# Mutating a nanobody against the thiamine biosynthesis protein ThiS

The nanobody covers a patch of ThiS made of hydrophobic strand residues, neighboring loops that carry charged side chains, and a glycine-rich tail. This ThiS comes from an unclassified Chloroflexota bacterium.

Target sequence: MTITIIYRRTETQIEKPVDLTVSKLLNQMNLLPEANLVIRKGELLTEHELIKDGDIIKIVPVISGGQL

Starting nanobody: QVQLQESGGGLVQAGGSLRLSCAASERGATILREGWFRQGPGKEREFAAAISAKSGRTYYADSVKGRFTISRDNDKNTVYLQMNSLKPDDTAVYYCAALALRIDDDTGEEVIEKYWGQGTQVTVSS

Residues are numbered sequentially along each chain, not by an antibody scheme. All structures and changes in binding here come from a model's assessment of predicted interfaces, not from measurement. Each mutant is built on and compared with the template, the best design so far, and every mutation is in the nanobody.

## Leu99→Ile and Ile112→Leu

Both positions lie in CDR3. Leu99 rests on target Leu44, while Ile112 packs against Leu37, Ile39, Val60 and Val62 and forms backbone hydrogen bonds with Pro61 and Ile63.

The mutant scores level with the template, which stays. Leu112 keeps these contacts, and Ile99 adds target Leu68. Both sites seem to tolerate an aliphatic side chain of the same size.

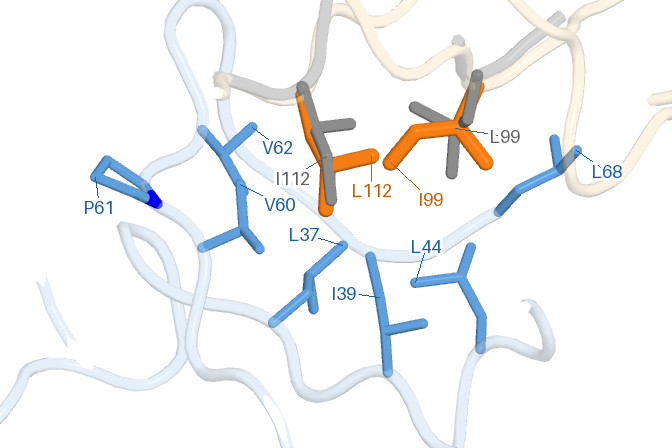
Leu99→Ile and Ile112→Leu, with old side chains gray, new ones orange and target residues, including Leu37, Leu44 and Val60, blue. Dashes in these pictures mark polar contacts in a single prediction; the text follows the consensus of the predictions, so the two can differ.

## Ala50→Lys and Ile112→Phe

Ala50 in CDR2 has no steady contact with ThiS, whereas Ile112 sits on its hydrophobic strands.

The calculation strongly disfavors the pair. Lys50 finds no partner. Phe112 keeps the old contacts and reaches target Leu44, which the nanobody's Leu32 loses. The ring may crowd the site, or the lysine may be poorly accommodated.

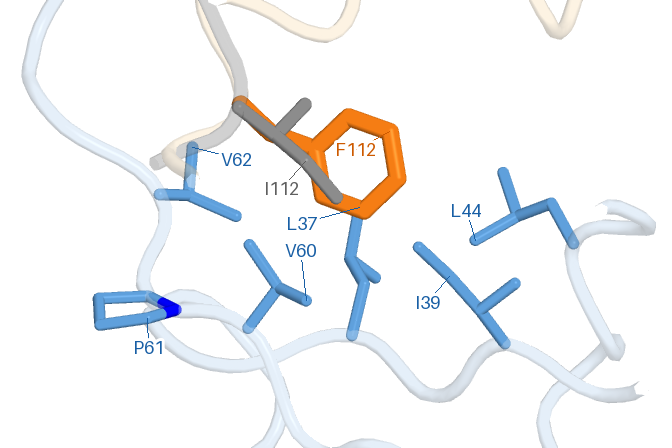
Ile112→Phe among target Leu37, Ile39, Leu44 and Val60.

## Gly108→Tyr

Gly108 in CDR3 only grazes target Arg9.

The score is essentially unchanged, and glycine stays. Tyr108 makes no lasting contact, although neighboring Thr107 gains a backbone hydrogen bond to Arg9. The ring probably has nothing to pack against.

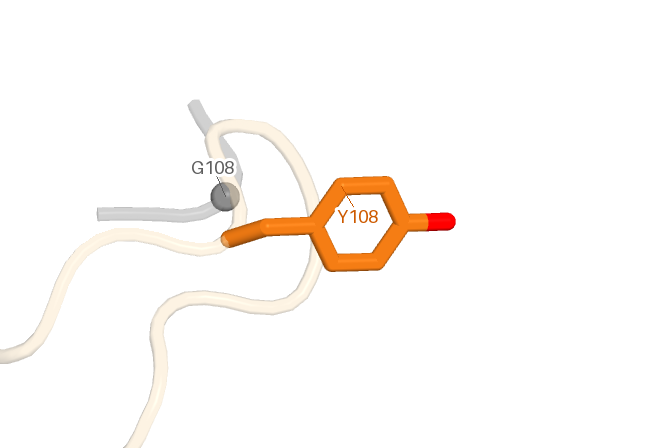
Gly108→Tyr, with no target residue near enough to draw.

## Tyr59→Trp

Tyr59 in CDR2 lies against target Thr46.

The calculation has no real preference, so tyrosine is retained. Trp59 touches the same threonine, suggesting that a larger ring finds no useful extra surface.

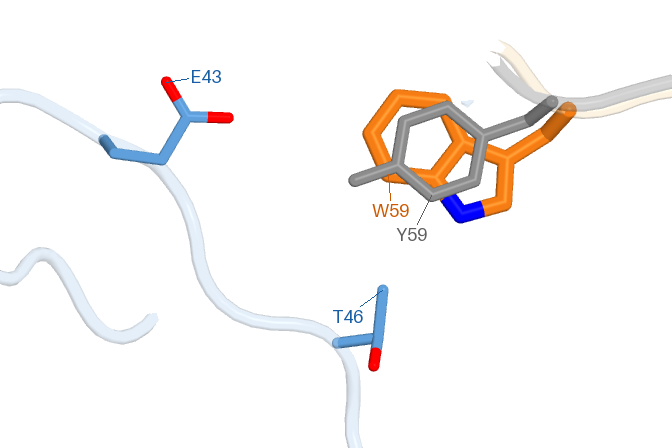
Tyr59→Trp beside target Glu43 and Thr46.

## Lys114→Arg

Lys114 in CDR3 brushes Gly65, Gly66 and Leu68 of the target's tail.

This mutant ties with the template and is set aside. Arg114 skims Gly65 and Gln67. The tail has no acidic side chain, which may be why one long cation does no more than another.

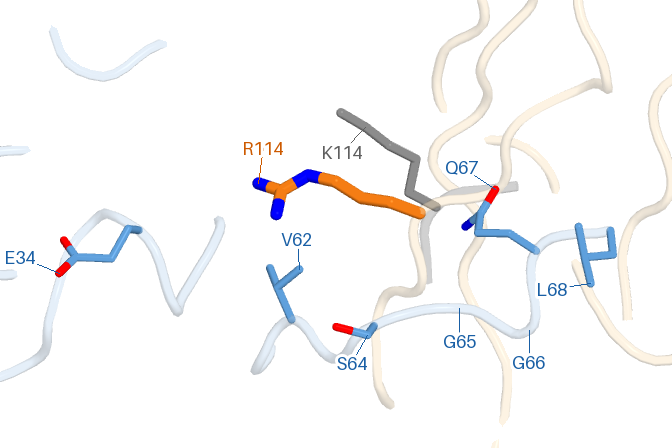
Lys114→Arg near target residues Ser64 to Leu68.

## Ile112→Tyr

Ile112, which contacts the target's Leu37, Ile39, Val60 and Val62, now changes alone.

The mutant scores far below the template, and the model cannot place it reliably. A bulky ring with a polar hydroxyl probably fits badly among these aliphatic residues.

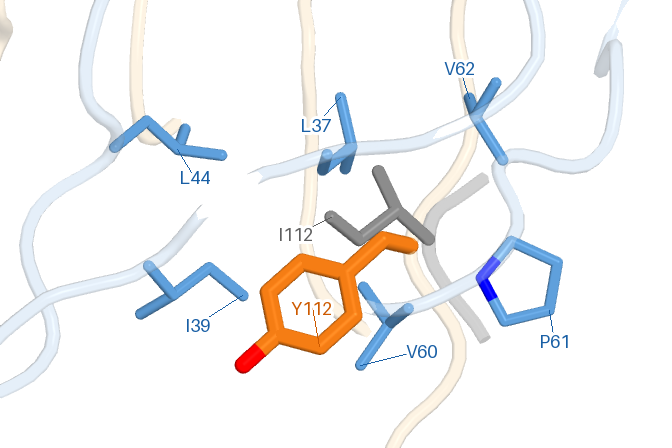
Ile112→Tyr with target Leu37, Ile39, Val60 and Val62.

## Leu32→Ile and Ala97→Pro

Leu32 in CDR1 spans target Ile39 and Leu44. Ala97, at the base of CDR3, makes no steady target contact.

Together the mutations are heavily disfavored. Ile32 retains only Leu44, the nanobody's Leu99 loses that residue, and Pro97 remains out of contact. Earlier branching may shorten the reach of residue 32, or proline may distort the base of the loop.

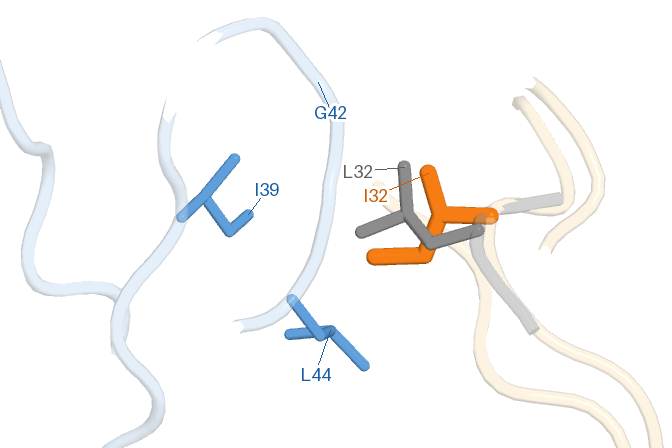
Leu32→Ile near target Ile39, Gly42 and Leu44.

## Glu110→Phe and Lys114→Asn

Glu110 in CDR3 packs against target Lys58 and forms a salt bridge with it. Lys114 lightly touches the tail.

The score falls far below the template's, and no dependable binding arrangement emerges. Phenylalanine cannot make the salt bridge, a plausible cause, but the asparagine's share is unknown.

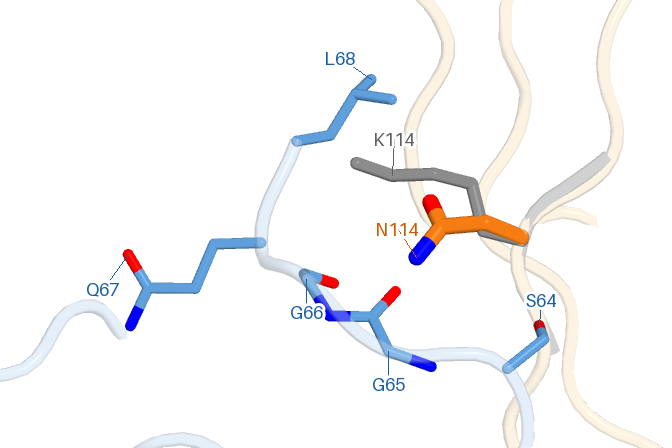
Lys114→Asn, laid onto the template's pose, beside target Ser64 to Leu68.

## Leu101→Phe

Leu101 in CDR3 packs against target Val60.

The calculation disfavors this mutant. Phe101 loses Val60 and makes only glancing contact with Ile39. Both side chains are hydrophobic, so shape is the likely problem.

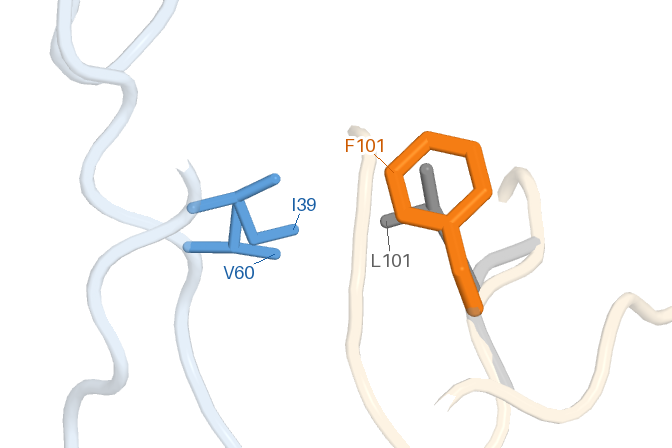
Leu101→Phe with target Ile39 and Val60.

## Arg33→Leu and Glu109→Gln

Arg33 in CDR1 lies on target Leu44 and hydrogen-bonds to its backbone. Glu109 in CDR3 rests against target Arg9.

The pair scores below the template. Both new residues keep the packing, but leucine's side chain cannot donate a hydrogen bond, and glutamine removes a negative charge beside an arginine. Either loss could matter.

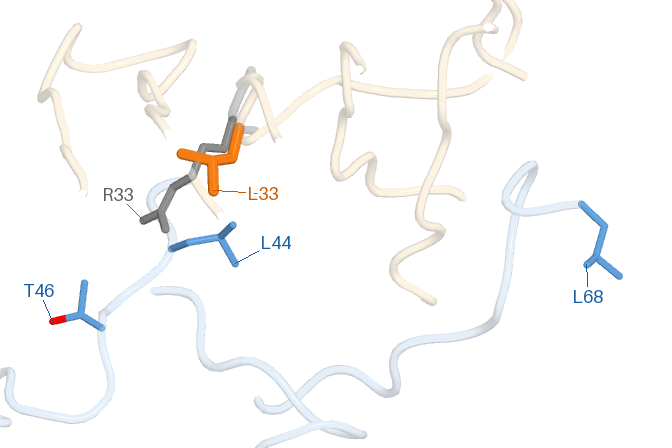
Arg33→Leu near target Leu44, Thr46 and Leu68.

## Leu32→Trp and Ile112→Trp

Leu32 covers target Ile39 and Leu44, and Ile112 meets the same patch at Ile39 and the adjoining strand residues.

The calculation disfavors this mutant by a wide margin and leaves its placement uncertain. Two indole rings are probably too much bulk here, though their effects cannot be separated.

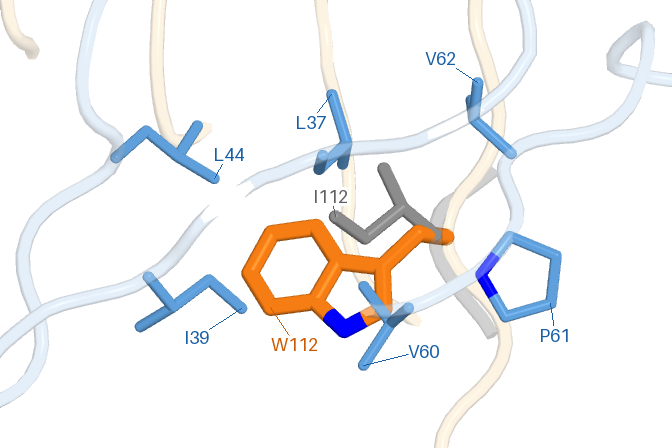
Ile112→Trp among target Leu37, Ile39, Val60 and Val62.

## Lys114→Gln

Lys114 has only faint contact with target Gly65, Gly66 and Leu68.

The mutant scores above the template and replaces it. Gln114 hydrogen-bonds through its backbone to Ser64, packs against Gly65 and bonds to the backbone of Gly66. The nanobody's Arg33 and Ala50 also engage target Leu68, and Glu109 reaches Arg8. A neutral amide seems to suit the exposed backbone of the tail, helping it settle against the nanobody.

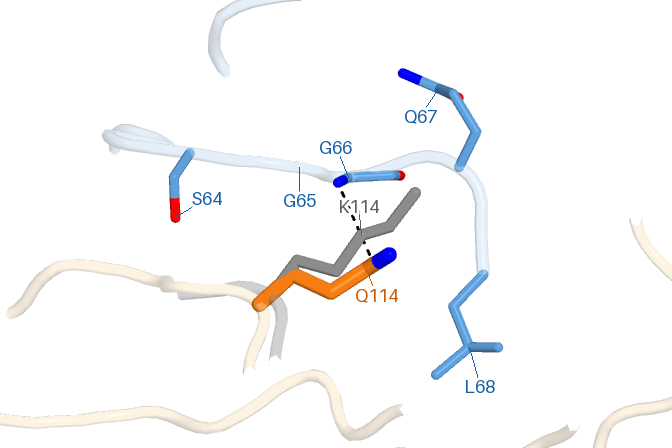
Lys114→Gln alongside target Ser64, Gly65, Gly66 and Leu68.

## Val111→Arg

In the template, which now carries Gln114, Val111 of CDR3 packs against target Ile63.

Arginine scores far lower. It still touches Ile63, but the nanobody's Gly108 loses a backbone hydrogen bond to target Arg9. A positive charge near the target's arginines may displace the loop, although the contacts alone hardly explain so large a drop.

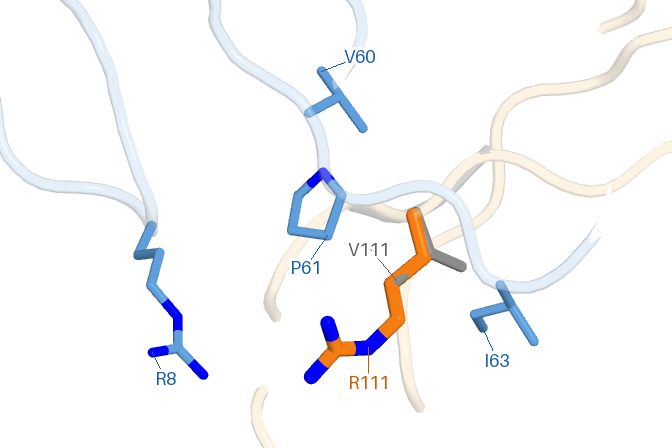
Val111→Arg near target Arg8, Pro61 and Ile63.

## Ser55→Leu and Gly108→Asp

Ser55 in CDR2 hydrogen-bonds to target Glu43 through both backbone and side chain. Gly108 bonds through its backbone to target Arg9.

The calculation favors the pair, and it becomes the template. Both backbone bonds survive, and Leu55 trades the hydroxyl's bond for packing against Glu43. Leucine may cover the glutamate's hydrocarbon portion, while Asp108 may complement the nearby arginines, though it forms no salt bridge. Neither mutation can be credited alone.

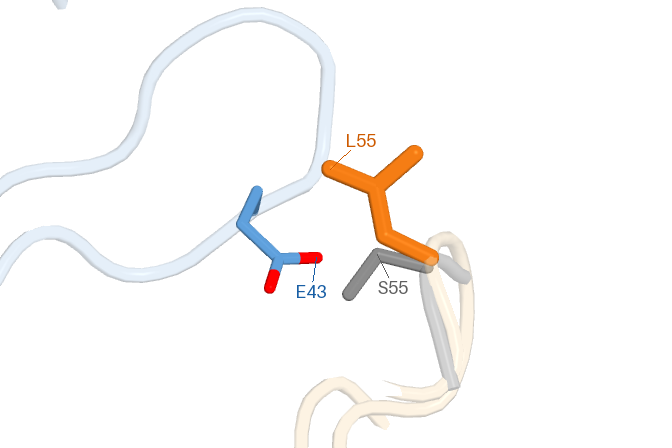
Ser55→Leu next to target Glu43.

## Arg33→Met

With Gln114, Leu55 and Asp108 in place, Arg33 packs against target Leu44 and Leu68 and hydrogen-bonds to both backbones.

Methionine is strongly disfavored. It keeps only the packing on Leu44, and the nanobody's Ala50, Leu99 and Gln114 each lose a contact with the tail. As with leucine earlier, a nonpolar side chain apparently cannot replace the guanidinium group's hydrogen bonding.

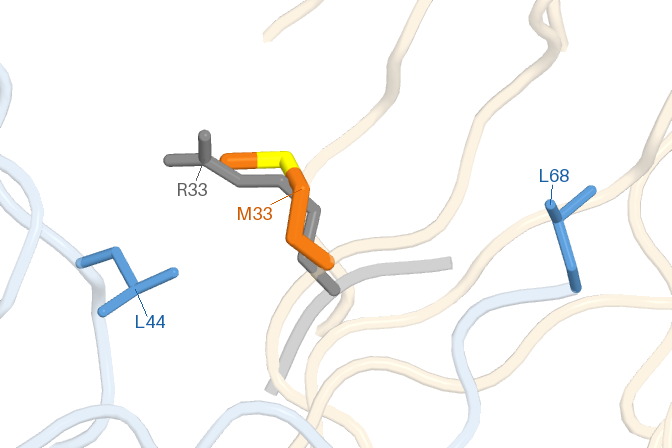
Arg33→Met with target Leu44 and Leu68.

## Leu101→Gln and Glu110→Phe

Leu101 rests on target Val60, and Glu110 pairs with target Lys58.

This mutant lands far below the template. Gln101 leaves Val60 and hydrogen-bonds to Lys58, while Phe110 only skims Lys58, Val60 and Pro61. The nanobody's Arg33 also loses its bond to Leu44. One new hydrogen bond probably cannot repay the lost salt bridge and hydrophobic packing.

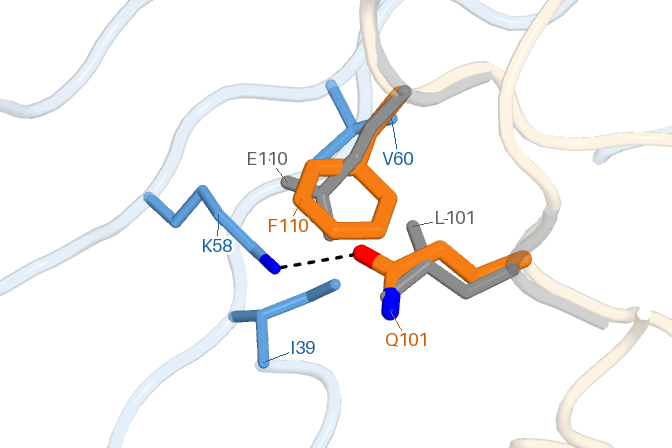
Leu101→Gln and Glu110→Phe near target Ile39, Lys58 and Val60.

## What ThiS wants from a binder

The best design carries Lys114→Gln, Ser55→Leu and Gly108→Asp. It scores above the starting nanobody, and its interface is predicted with confidence.

Final nanobody: QVQLQESGGGLVQAGGSLRLSCAASERGATILREGWFRQGPGKEREFAAAISAKLGRTYYADSVKGRFTISRDNDKNTVYLQMNSLKPDDTAVYYCAALALRIDDDTDEEVIEQYWGQGTQVTVSS

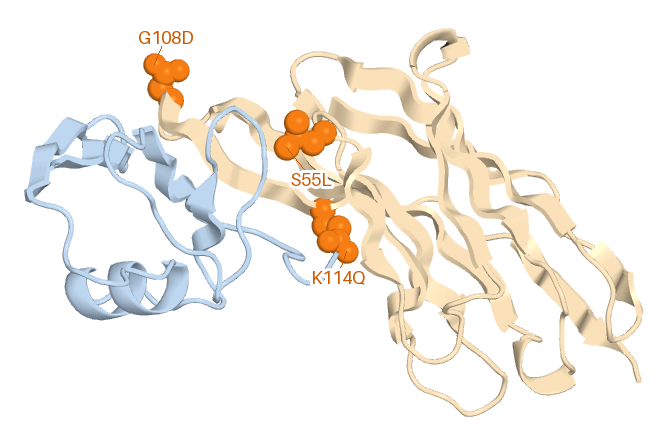
The final complex, with ThiS pale blue, the nanobody pale orange and the mutated side chains as orange spheres.

On the target's hydrophobic patch, the predictions favor medium-sized aliphatic side chains: leucine at nanobody positions 32 and 101, and leucine or isoleucine at 99 and 112. The backbone of residue 112 also pairs with target Pro61 and Ile63, next to Val111 packing on Ile63.

Around this patch, they favor polar groups with specific partners. Gln114 bonds to the backbone of the tail, Arg33 links target Leu44 and Leu68, and Glu110 pairs with Lys58. In the final model, Glu109 also forms a salt bridge with target Arg8, and Arg57 does so with Glu43 and Glu49. Leu55 and Asp108 are supported only as a pair.

The predictions argue against aromatic rings at 101 and 112, arginine at 111 and nonpolar replacements for Arg33. Phenylalanine at 110 is also suspect, though it appears only in double mutants. Extra aromatic bulk at 59 or 108 brings no predicted gain.